# A helical minibinder against bacterial endoribonuclease L-PSP

The starting design is a 74-residue minibinder that lays helix 3 across its target, bacterial endoribonuclease L-PSP, with helix 1 supporting one edge.

Target sequence: MAKELINPPGTEEIYKNWKFSQAVKVGNTIHVSGQTGFGPDGIPDDIEGQTRLALQSLERVLKEAGASLSDVVATTVYHTDMGEIGKAQSVRDEFFKENYPANTIVGVTALALPQLRIEIQAVAIIA

Starting binder: SIRRRMRRLFRRADRVIREARRSGGRHARRIIRKLRGLLREARRILRHPLSDDDRYALGVLRFLMRIAIHQLQQ

Here is the predicted structure of the unmutated complex.
Amino acid sequence: MAKELINPPGTEEIYKNWKFSQAVKVGNTIHVSGQTGFGPDGIPDDIEGQTRLALQSLERVLKEAGASLSDVVATTVYHTDMGEIGKAQSVRDEFFKENYPANTIVGVTALALPQLRIEIQAVAIIA
Amino acid sequence: SIRRRMRRLFRRADRVIREARRSGGRHARRIIRKLRGLLREARRILRHPLSDDDRYALGVLRFLMRIAIHQLQQ
Repeated sequence: MAKELINPPGTEEIYKNWKFSQAVKVGNTIHVSGQTGFGPDGIPDDIEGQTRLALQSLERVLKEAGASLSDVVATTVYHTDMGEIGKAQSVRDEFFKENYPANTIVGVTALALPQLRIEIQAVAIIA
Repeated sequence: SIRRRMRRLFRRADRVIREARRSGGRHARRIIRKLRGLLREARRILRHPLSDDDRYALGVLRFLMRIAIHQLQQ
């Protein structure tokens, strides 16, 4: 099956020069690159703010692929501080309200920048 | 126009990242200075009204430049 590369408008040069896609679609399956709490205005100081930005970014990438959060079947959530799971879950409950995806939560030493505290990787299936 | 400034910023960032890759870690201080200047310009552009797409794209570019700086400091 051919891969369809998903890069939101304006990010095509980032794909070419940094050599990754925001998502890749194969048939009805969408593999989304990890989304972090880095937004246009920087990295929020709190885990709730970072979680919200990561989920909003996930939602944006899925929309570009013709999907929505309701199509997400699996998430992997990376935390740098496992004591923050509860606060992150409270934000996640605003975005995933029913038919909850399969989920893994795992602690890691660090993410790509030291200020980042959460990253969310997702797989979605449309049909 | 602000779109033209944005396109120039993206081209400049591409050139600096290619320079960093060619140098193999040499000249890190100079390359970091260039990236920090590009980050300042990105923040100036963000103070203008922008479409959601342009704001997202600038955000991704800023993120990648911050990662590049962090890696050069290792």

On helix 3, Leu64 meets target Ile14, Trp18 and Phe20, while Phe63 sits against target Thr36, Phe38, Leu113 and Leu116. Asp53 and Arg55 form salt bridges with target Arg60 and Asp41, respectively. Residues are the binder's unless marked as the target's.

All structures and outcomes here are model predictions, untested by experiment. Each mutant is built on, and compared with, the incumbent, meaning the best design so far.

## Along helix 3

Asp53Glu/Arg66Tyr is evaluated for binding, and the predicted call is neutral. Glu53 loses the salt bridge to target Arg60, and Tyr66 covers target Phe38 and Leu113 as arginine does. Neither that bridge nor the charge at 66 looks essential.

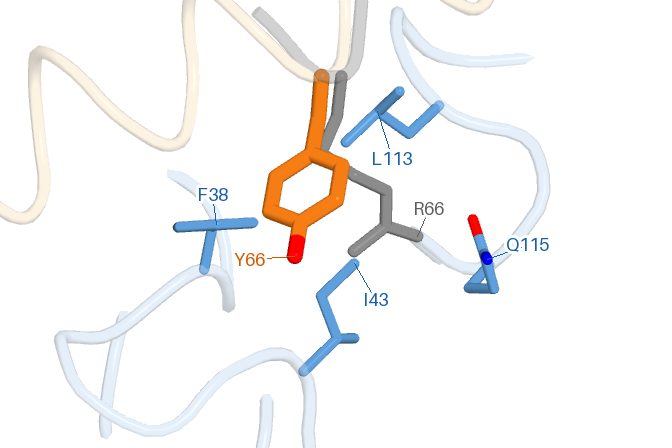
Arg66Tyr near target Phe38 and Leu113, with the old side chain gray, the new one orange and target residues blue. The close-ups each come from a single predicted structure, whose polar contacts are dashed; some don't hold up in repeat predictions, and the text doesn't count them.

With Leu61Gln introduced, predicted affinity holds steady. Glutamine rests against target Ile14, which leucine only grazes, while Asp14 loses its hydrogen bond to target Asn17. Position 61 seems peripheral enough to accept a polar group.

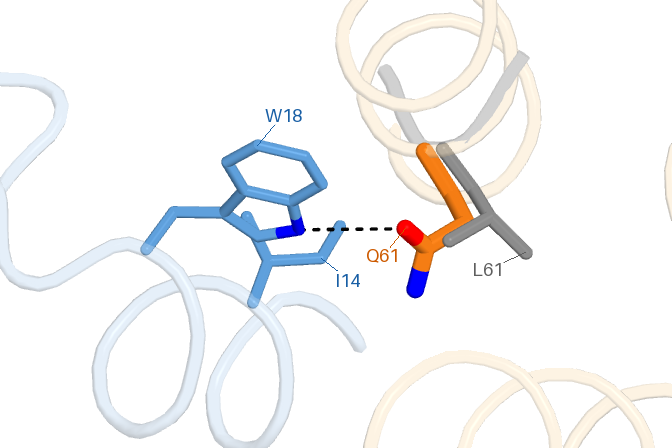
Leu61Gln beside target Ile14 and Trp18.

My guess from the model is that Phe63Lys/Leu64Lys/Arg66Gln weakens binding greatly. Lys63 hydrogen-bonds to target Thr36 but leaves target Leu113 and Leu116, and Lys64 leaves target Ile14. Gln66 keeps arginine's partners. Burying charge among nonpolar side chains is a likely cost, though neither lysine is tested alone.

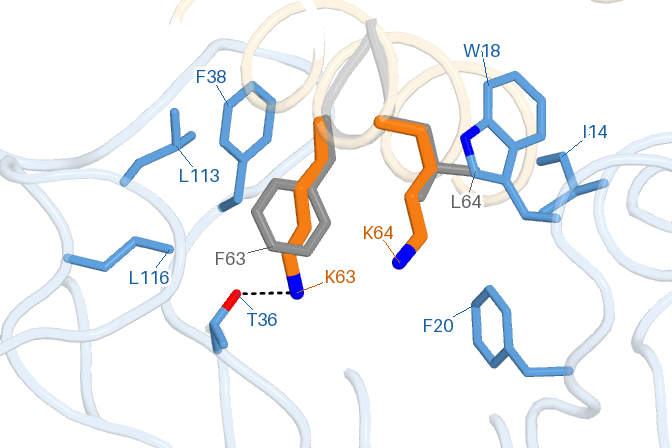
Phe63Lys and Leu64Lys among target Ile14, Trp18, Phe20, Thr36 and Phe38.

For Arg55Gln/Arg62Lys, the computed call is neutral. Gln55 gives up the salt bridge to target Asp41, apparently at little cost. Lys62 does both of arginine's jobs, lying on target Phe38 and donating a hydrogen bond to the backbone of target Pro40.

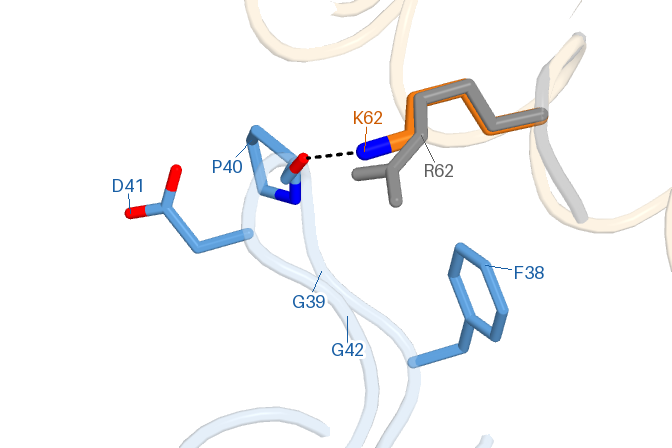
Arg62Lys beside target Phe38 and Pro40.

## Around target Ile14 and Trp18

With Phe10Tyr/Ala57Ile in place, modelled affinity stays level. Tyr10 lacks phenylalanine's steady contact with target Ile14, while Ile57 reaches beyond target Gly10 to Thr11. The loss and gain may cancel, or both may be minor.

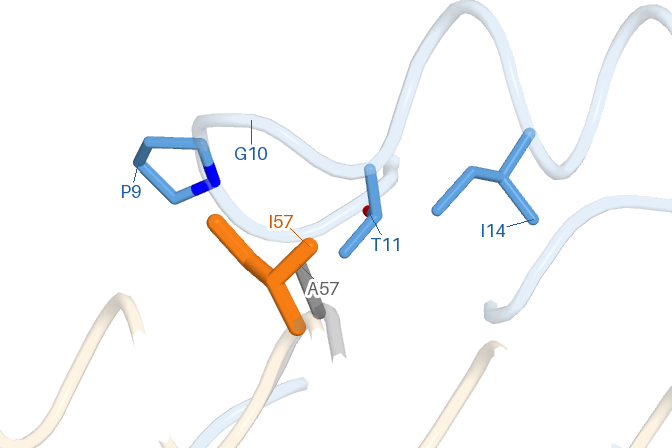
Ala57Ile near target Gly10 and Thr11.

Going by the model, I expect Asp14Asn to strengthen binding. Asn14 trades the hydrogen bond to target Asn17 for contact with target Glu13, so removing a negative charge beside that glutamate plausibly relieves repulsion. Val60 also gains target Thr11 and Tyr15. This mutant becomes the incumbent.

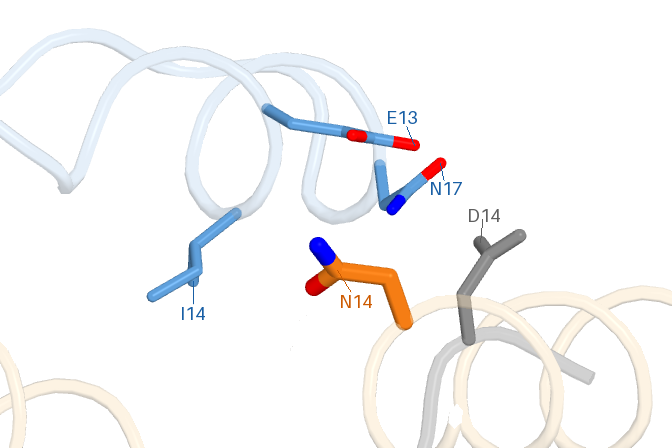
Asp14Asn near target Glu13 and Asn17.

Ala68Gly receives a neutral predicted call. Losing the methyl group leaves almost no contact with target Trp18, while Leu64 picks up target Phe20. That small patch of packing appears dispensable.

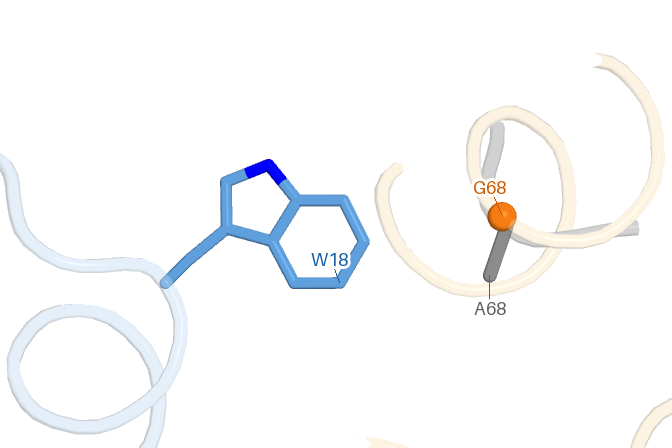
Ala68Gly beside target Trp18.

With Ala57Arg/Arg62Leu/Leu64Lys introduced, predicted affinity falls sharply. The binder shifts, and Ile17 leaves target Trp18. Arg57 hydrogen-bonds to the backbone of target Pro9, but Leu62 cannot keep the bond to target Pro40. Lys64 still touches target Ile14 and Trp18, so I suspect its charge, although the changes cannot be separated.

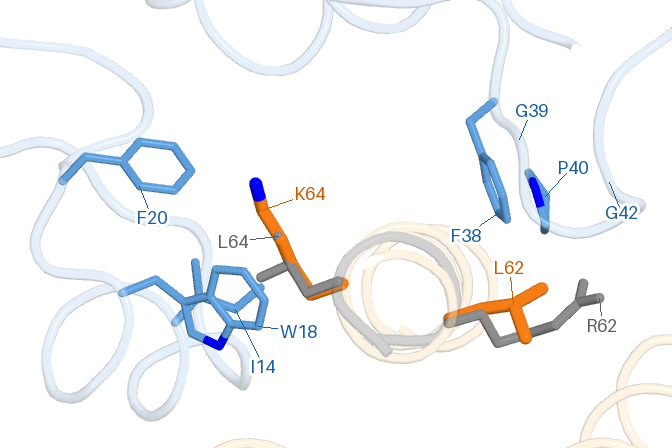
Arg62Leu and Leu64Lys with target Ile14, Trp18, Phe38 and Pro40.

## The target's Phe38 and Leu113 loops

My guess from the prediction is that Asp52Gln/Asp53Ala/Phe63Val weakens binding severely. The model cannot place this mutant reliably, so its contacts are unknown. It removes acids near target Arg60 and puts a short, branched residue where phenylalanine reaches target Thr36 and Phe38; either could contribute.

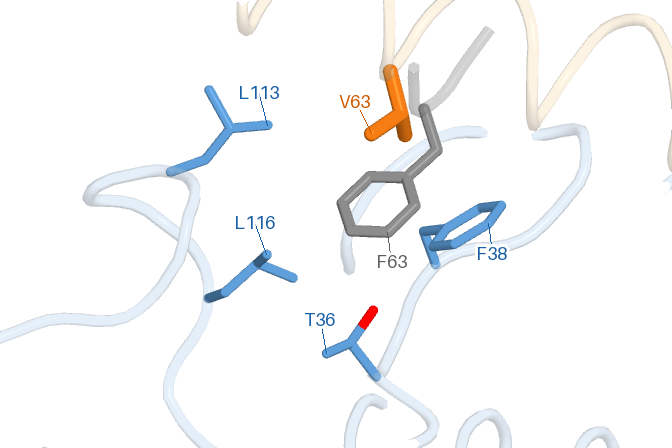
Phe63Val with target Thr36, Phe38, Leu113 and Leu116.

The computed call on Arg55His/Arg62Glu/Ile67Val is unfavorable. His55 loses the salt bridge to target Asp41, Glu62 loses the bond to target Pro40, and the shorter Val67 no longer reaches target Trp18. Since the bridge looks expendable in the Gln55 mutant, I suspect the other changes more.

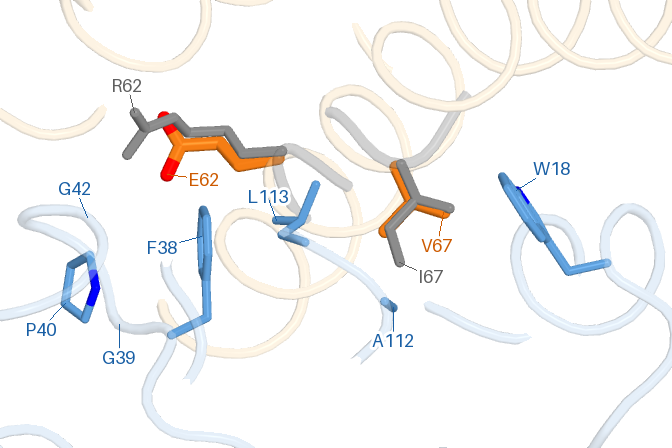
Ile67Val and Arg62Glu with target Trp18, Phe38, Pro40 and Leu113.

With Arg21Gln/His70Tyr introduced, expected affinity hardly moves. Gln21 leaves target Trp18 and only brushes target Asn17. Tyr70 lies on target Leu113 and Pro114 just as histidine does, so the larger ring finds no new partner.

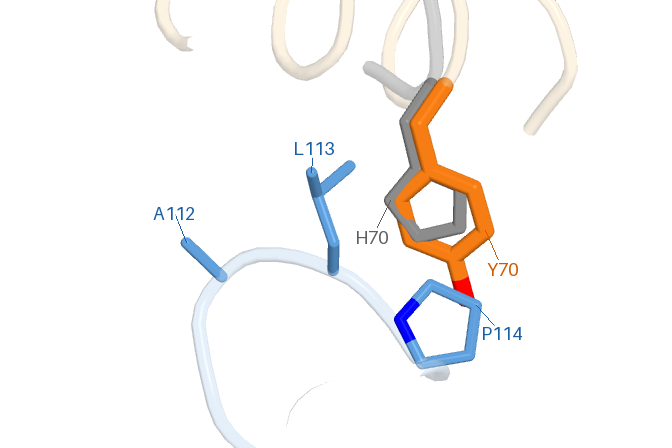
Arg21Gln's companion change, His70Tyr, beside target Leu113 and Pro114.

## Helix 1 and the rim

I read the model as saying that Phe10Leu/Ile17Gly/Asp52Phe weakens binding. Leu10 keeps target Ile14 and Phe52 leans on target Arg60, but Gly17 nearly abandons target Trp18, and Val60 loses target Thr11 and Tyr15. Glycine may both uncover the tryptophan and loosen helix 1, though its share is uncertain.

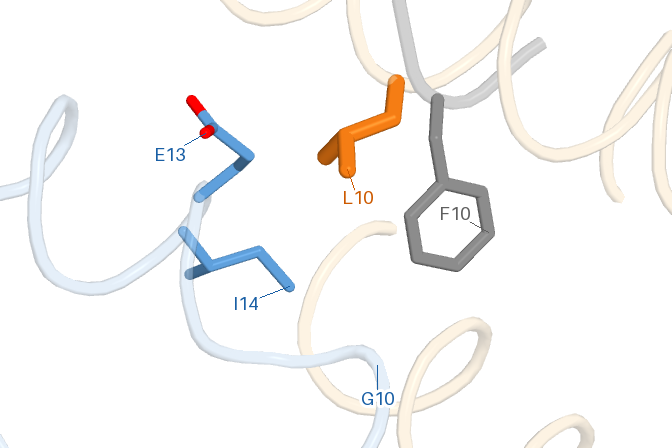
Phe10Leu near target Glu13 and Ile14.

Evaluated alone, Arg66Glu gets a neutral predicted call. Glutamate lies against target Phe38 and Leu113 just like arginine. Tolerating a charge reversal suggests that the side chain's carbon stem makes the useful contact.

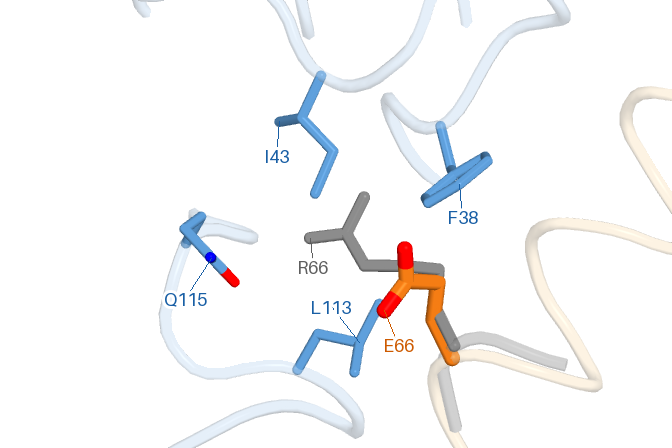
Arg66Glu beside target Phe38 and Leu113.

With Ile67Leu introduced, modelled affinity is about the same. Leucine keeps target Trp18 and Ala112 but loses target Leu113, while Gln71 gains Trp18. Unlike valine, it apparently has enough reach for the tryptophan.

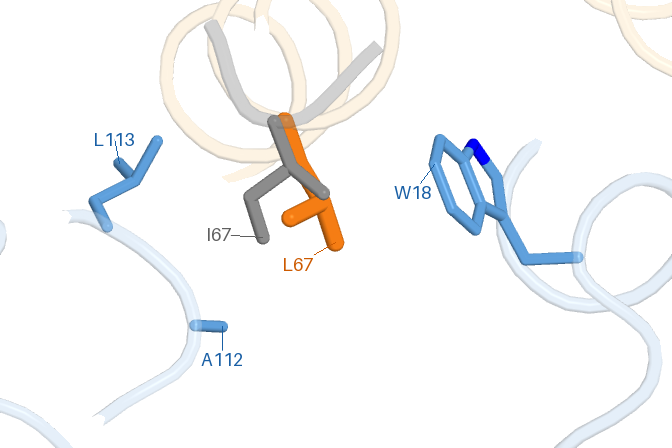
Ile67Leu among target Trp18, Ala112 and Leu113.

My model-based guess is that Arg21Leu/Ala57Leu strengthens binding. Leu21 rests on target Asn17 as well as Trp18, offering a nonpolar surface in place of a charged one. Leu57 only skims target Pro8, Pro9 and Thr11. The contacts point toward Leu21, without isolating it, and both changes enter the incumbent.

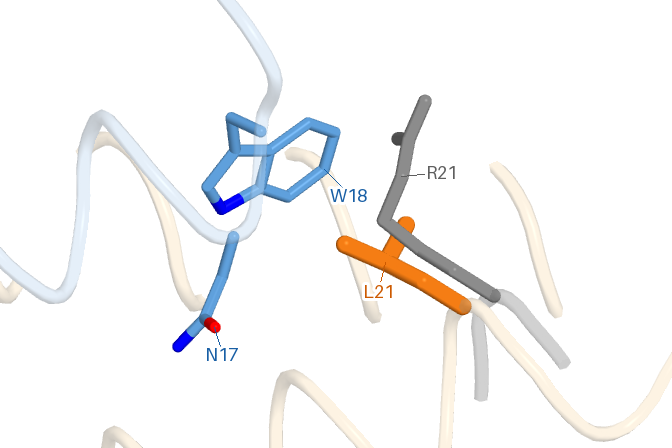
Arg21Leu beside target Asn17 and Trp18.

For Asn14Ser/Asp53Asn, the predicted verdict is neutral. Ser14 stays against target Glu13 and hydrogen-bonds to target Asn17, consistent with an uncharged polar residue sufficing here. Asn53 drops the salt bridge to target Arg60, which again seems to matter little.

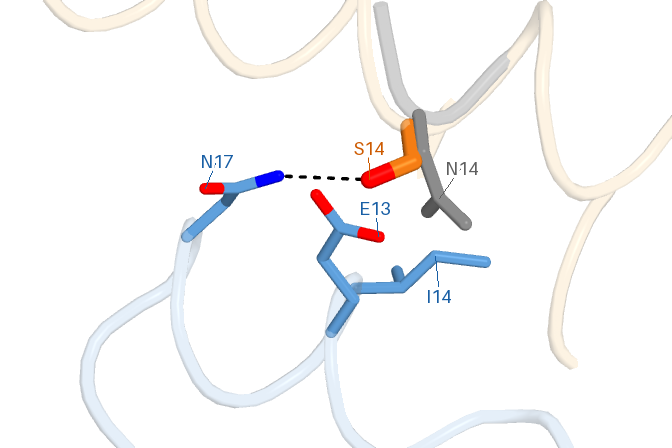
Asn14Ser near target Glu13, Ile14 and Asn17.

## Back along helix 3

With Asp52Glu/Leu57Phe introduced, predicted affinity falls. Glu52, like aspartate, scarcely reaches target Arg60. Phe57 adds packing on target Gly10, Thr11 and Ile14, while Leu64 loses target Phe20. The ring may crowd this spot, but the contacts give no clear explanation.

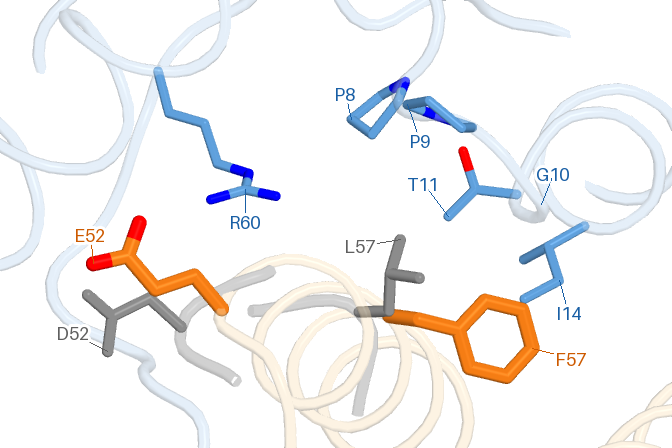
Leu57Phe and Asp52Glu with target Gly10, Thr11, Ile14 and Arg60.

From the model, my guess is that Phe63Gln/Leu64Tyr/Arg66Glu strengthens binding. Gln63 leaves target Leu113 and Leu116 but keeps target Phe38 and hydrogen-bonds to target Thr36, as lysine does, now without a charge. Tyr64 keeps leucine's partners, target Ile14, Tyr15, Trp18 and Phe20, and its ring may fill that aromatic site better. Glu66 keeps its contacts and is neutral alone in the earlier background, so 63 and 64 are the likelier contributors. All three changes carry forward.

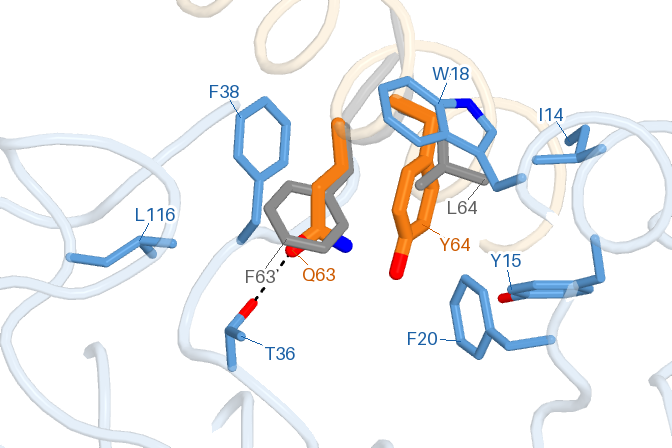
Leu64Tyr and Phe63Gln among target Tyr15, Trp18, Phe20, Thr36 and Phe38.

Arg62Lys, now evaluated by itself, gets a neutral computed call. Lysine again preserves the packing on target Phe38 and the hydrogen bond to the backbone of target Pro40, so either long donor seems to serve. The incumbent keeps arginine.

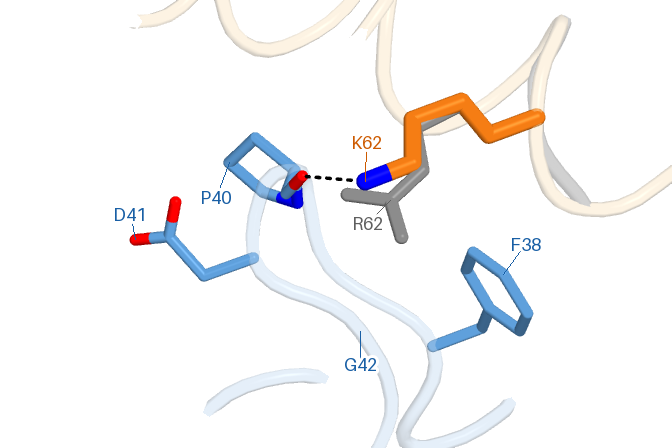
Arg62Lys with target Phe38 and Pro40.

## What this target wants from a binder

The best design carries Asp14Asn/Arg21Leu/Ala57Leu/Phe63Gln/Leu64Tyr/Arg66Glu. It is predicted to bind far better than the start, with a confidently modelled interface.

Final binder: SIRRRMRRLFRRANRVIREALRSGGRHARRIIRKLRGLLREARRILRHPLSDDDRYLLGVLRQYMEIAIHQLQQ

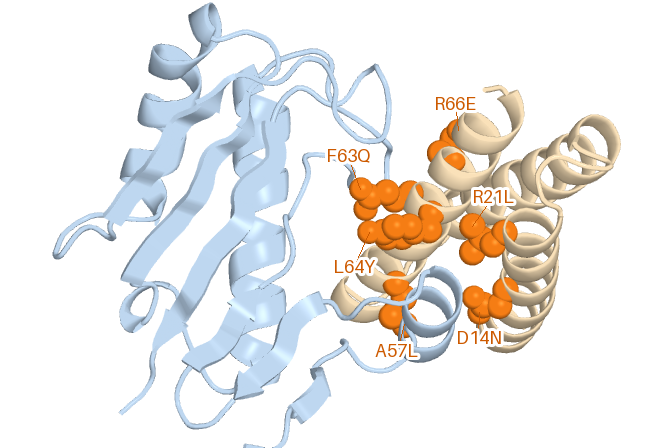
The final complex, with the target pale blue, the binder pale orange and side chains that differ from the start as orange spheres.

The predictions favor hydrophobic cover for target Ile14, Tyr15, Trp18 and Phe20. Tyrosine or leucine at 64 is central, supported by Ile17, Leu21, Val60 and isoleucine or leucine at 67. Beside target Phe38, they favor arginine or lysine at 62 to reach the backbone of target Pro40. Position 63 accepts phenylalanine, and the best design pairs Tyr64 with glutamine there, bonded to target Thr36. Near target Glu13, position 14 does best uncharged and polar.

Positions 61, 66, 68 and 70 tolerate the changes tried, and the salt bridges from 53 and 55 look optional. The changes to avoid, all inferred from combined mutants, are lysine at 64, lysine or valine at 63, loss of the donor at 62, shrinking 17 or 67, and phenylalanine or arginine at 57.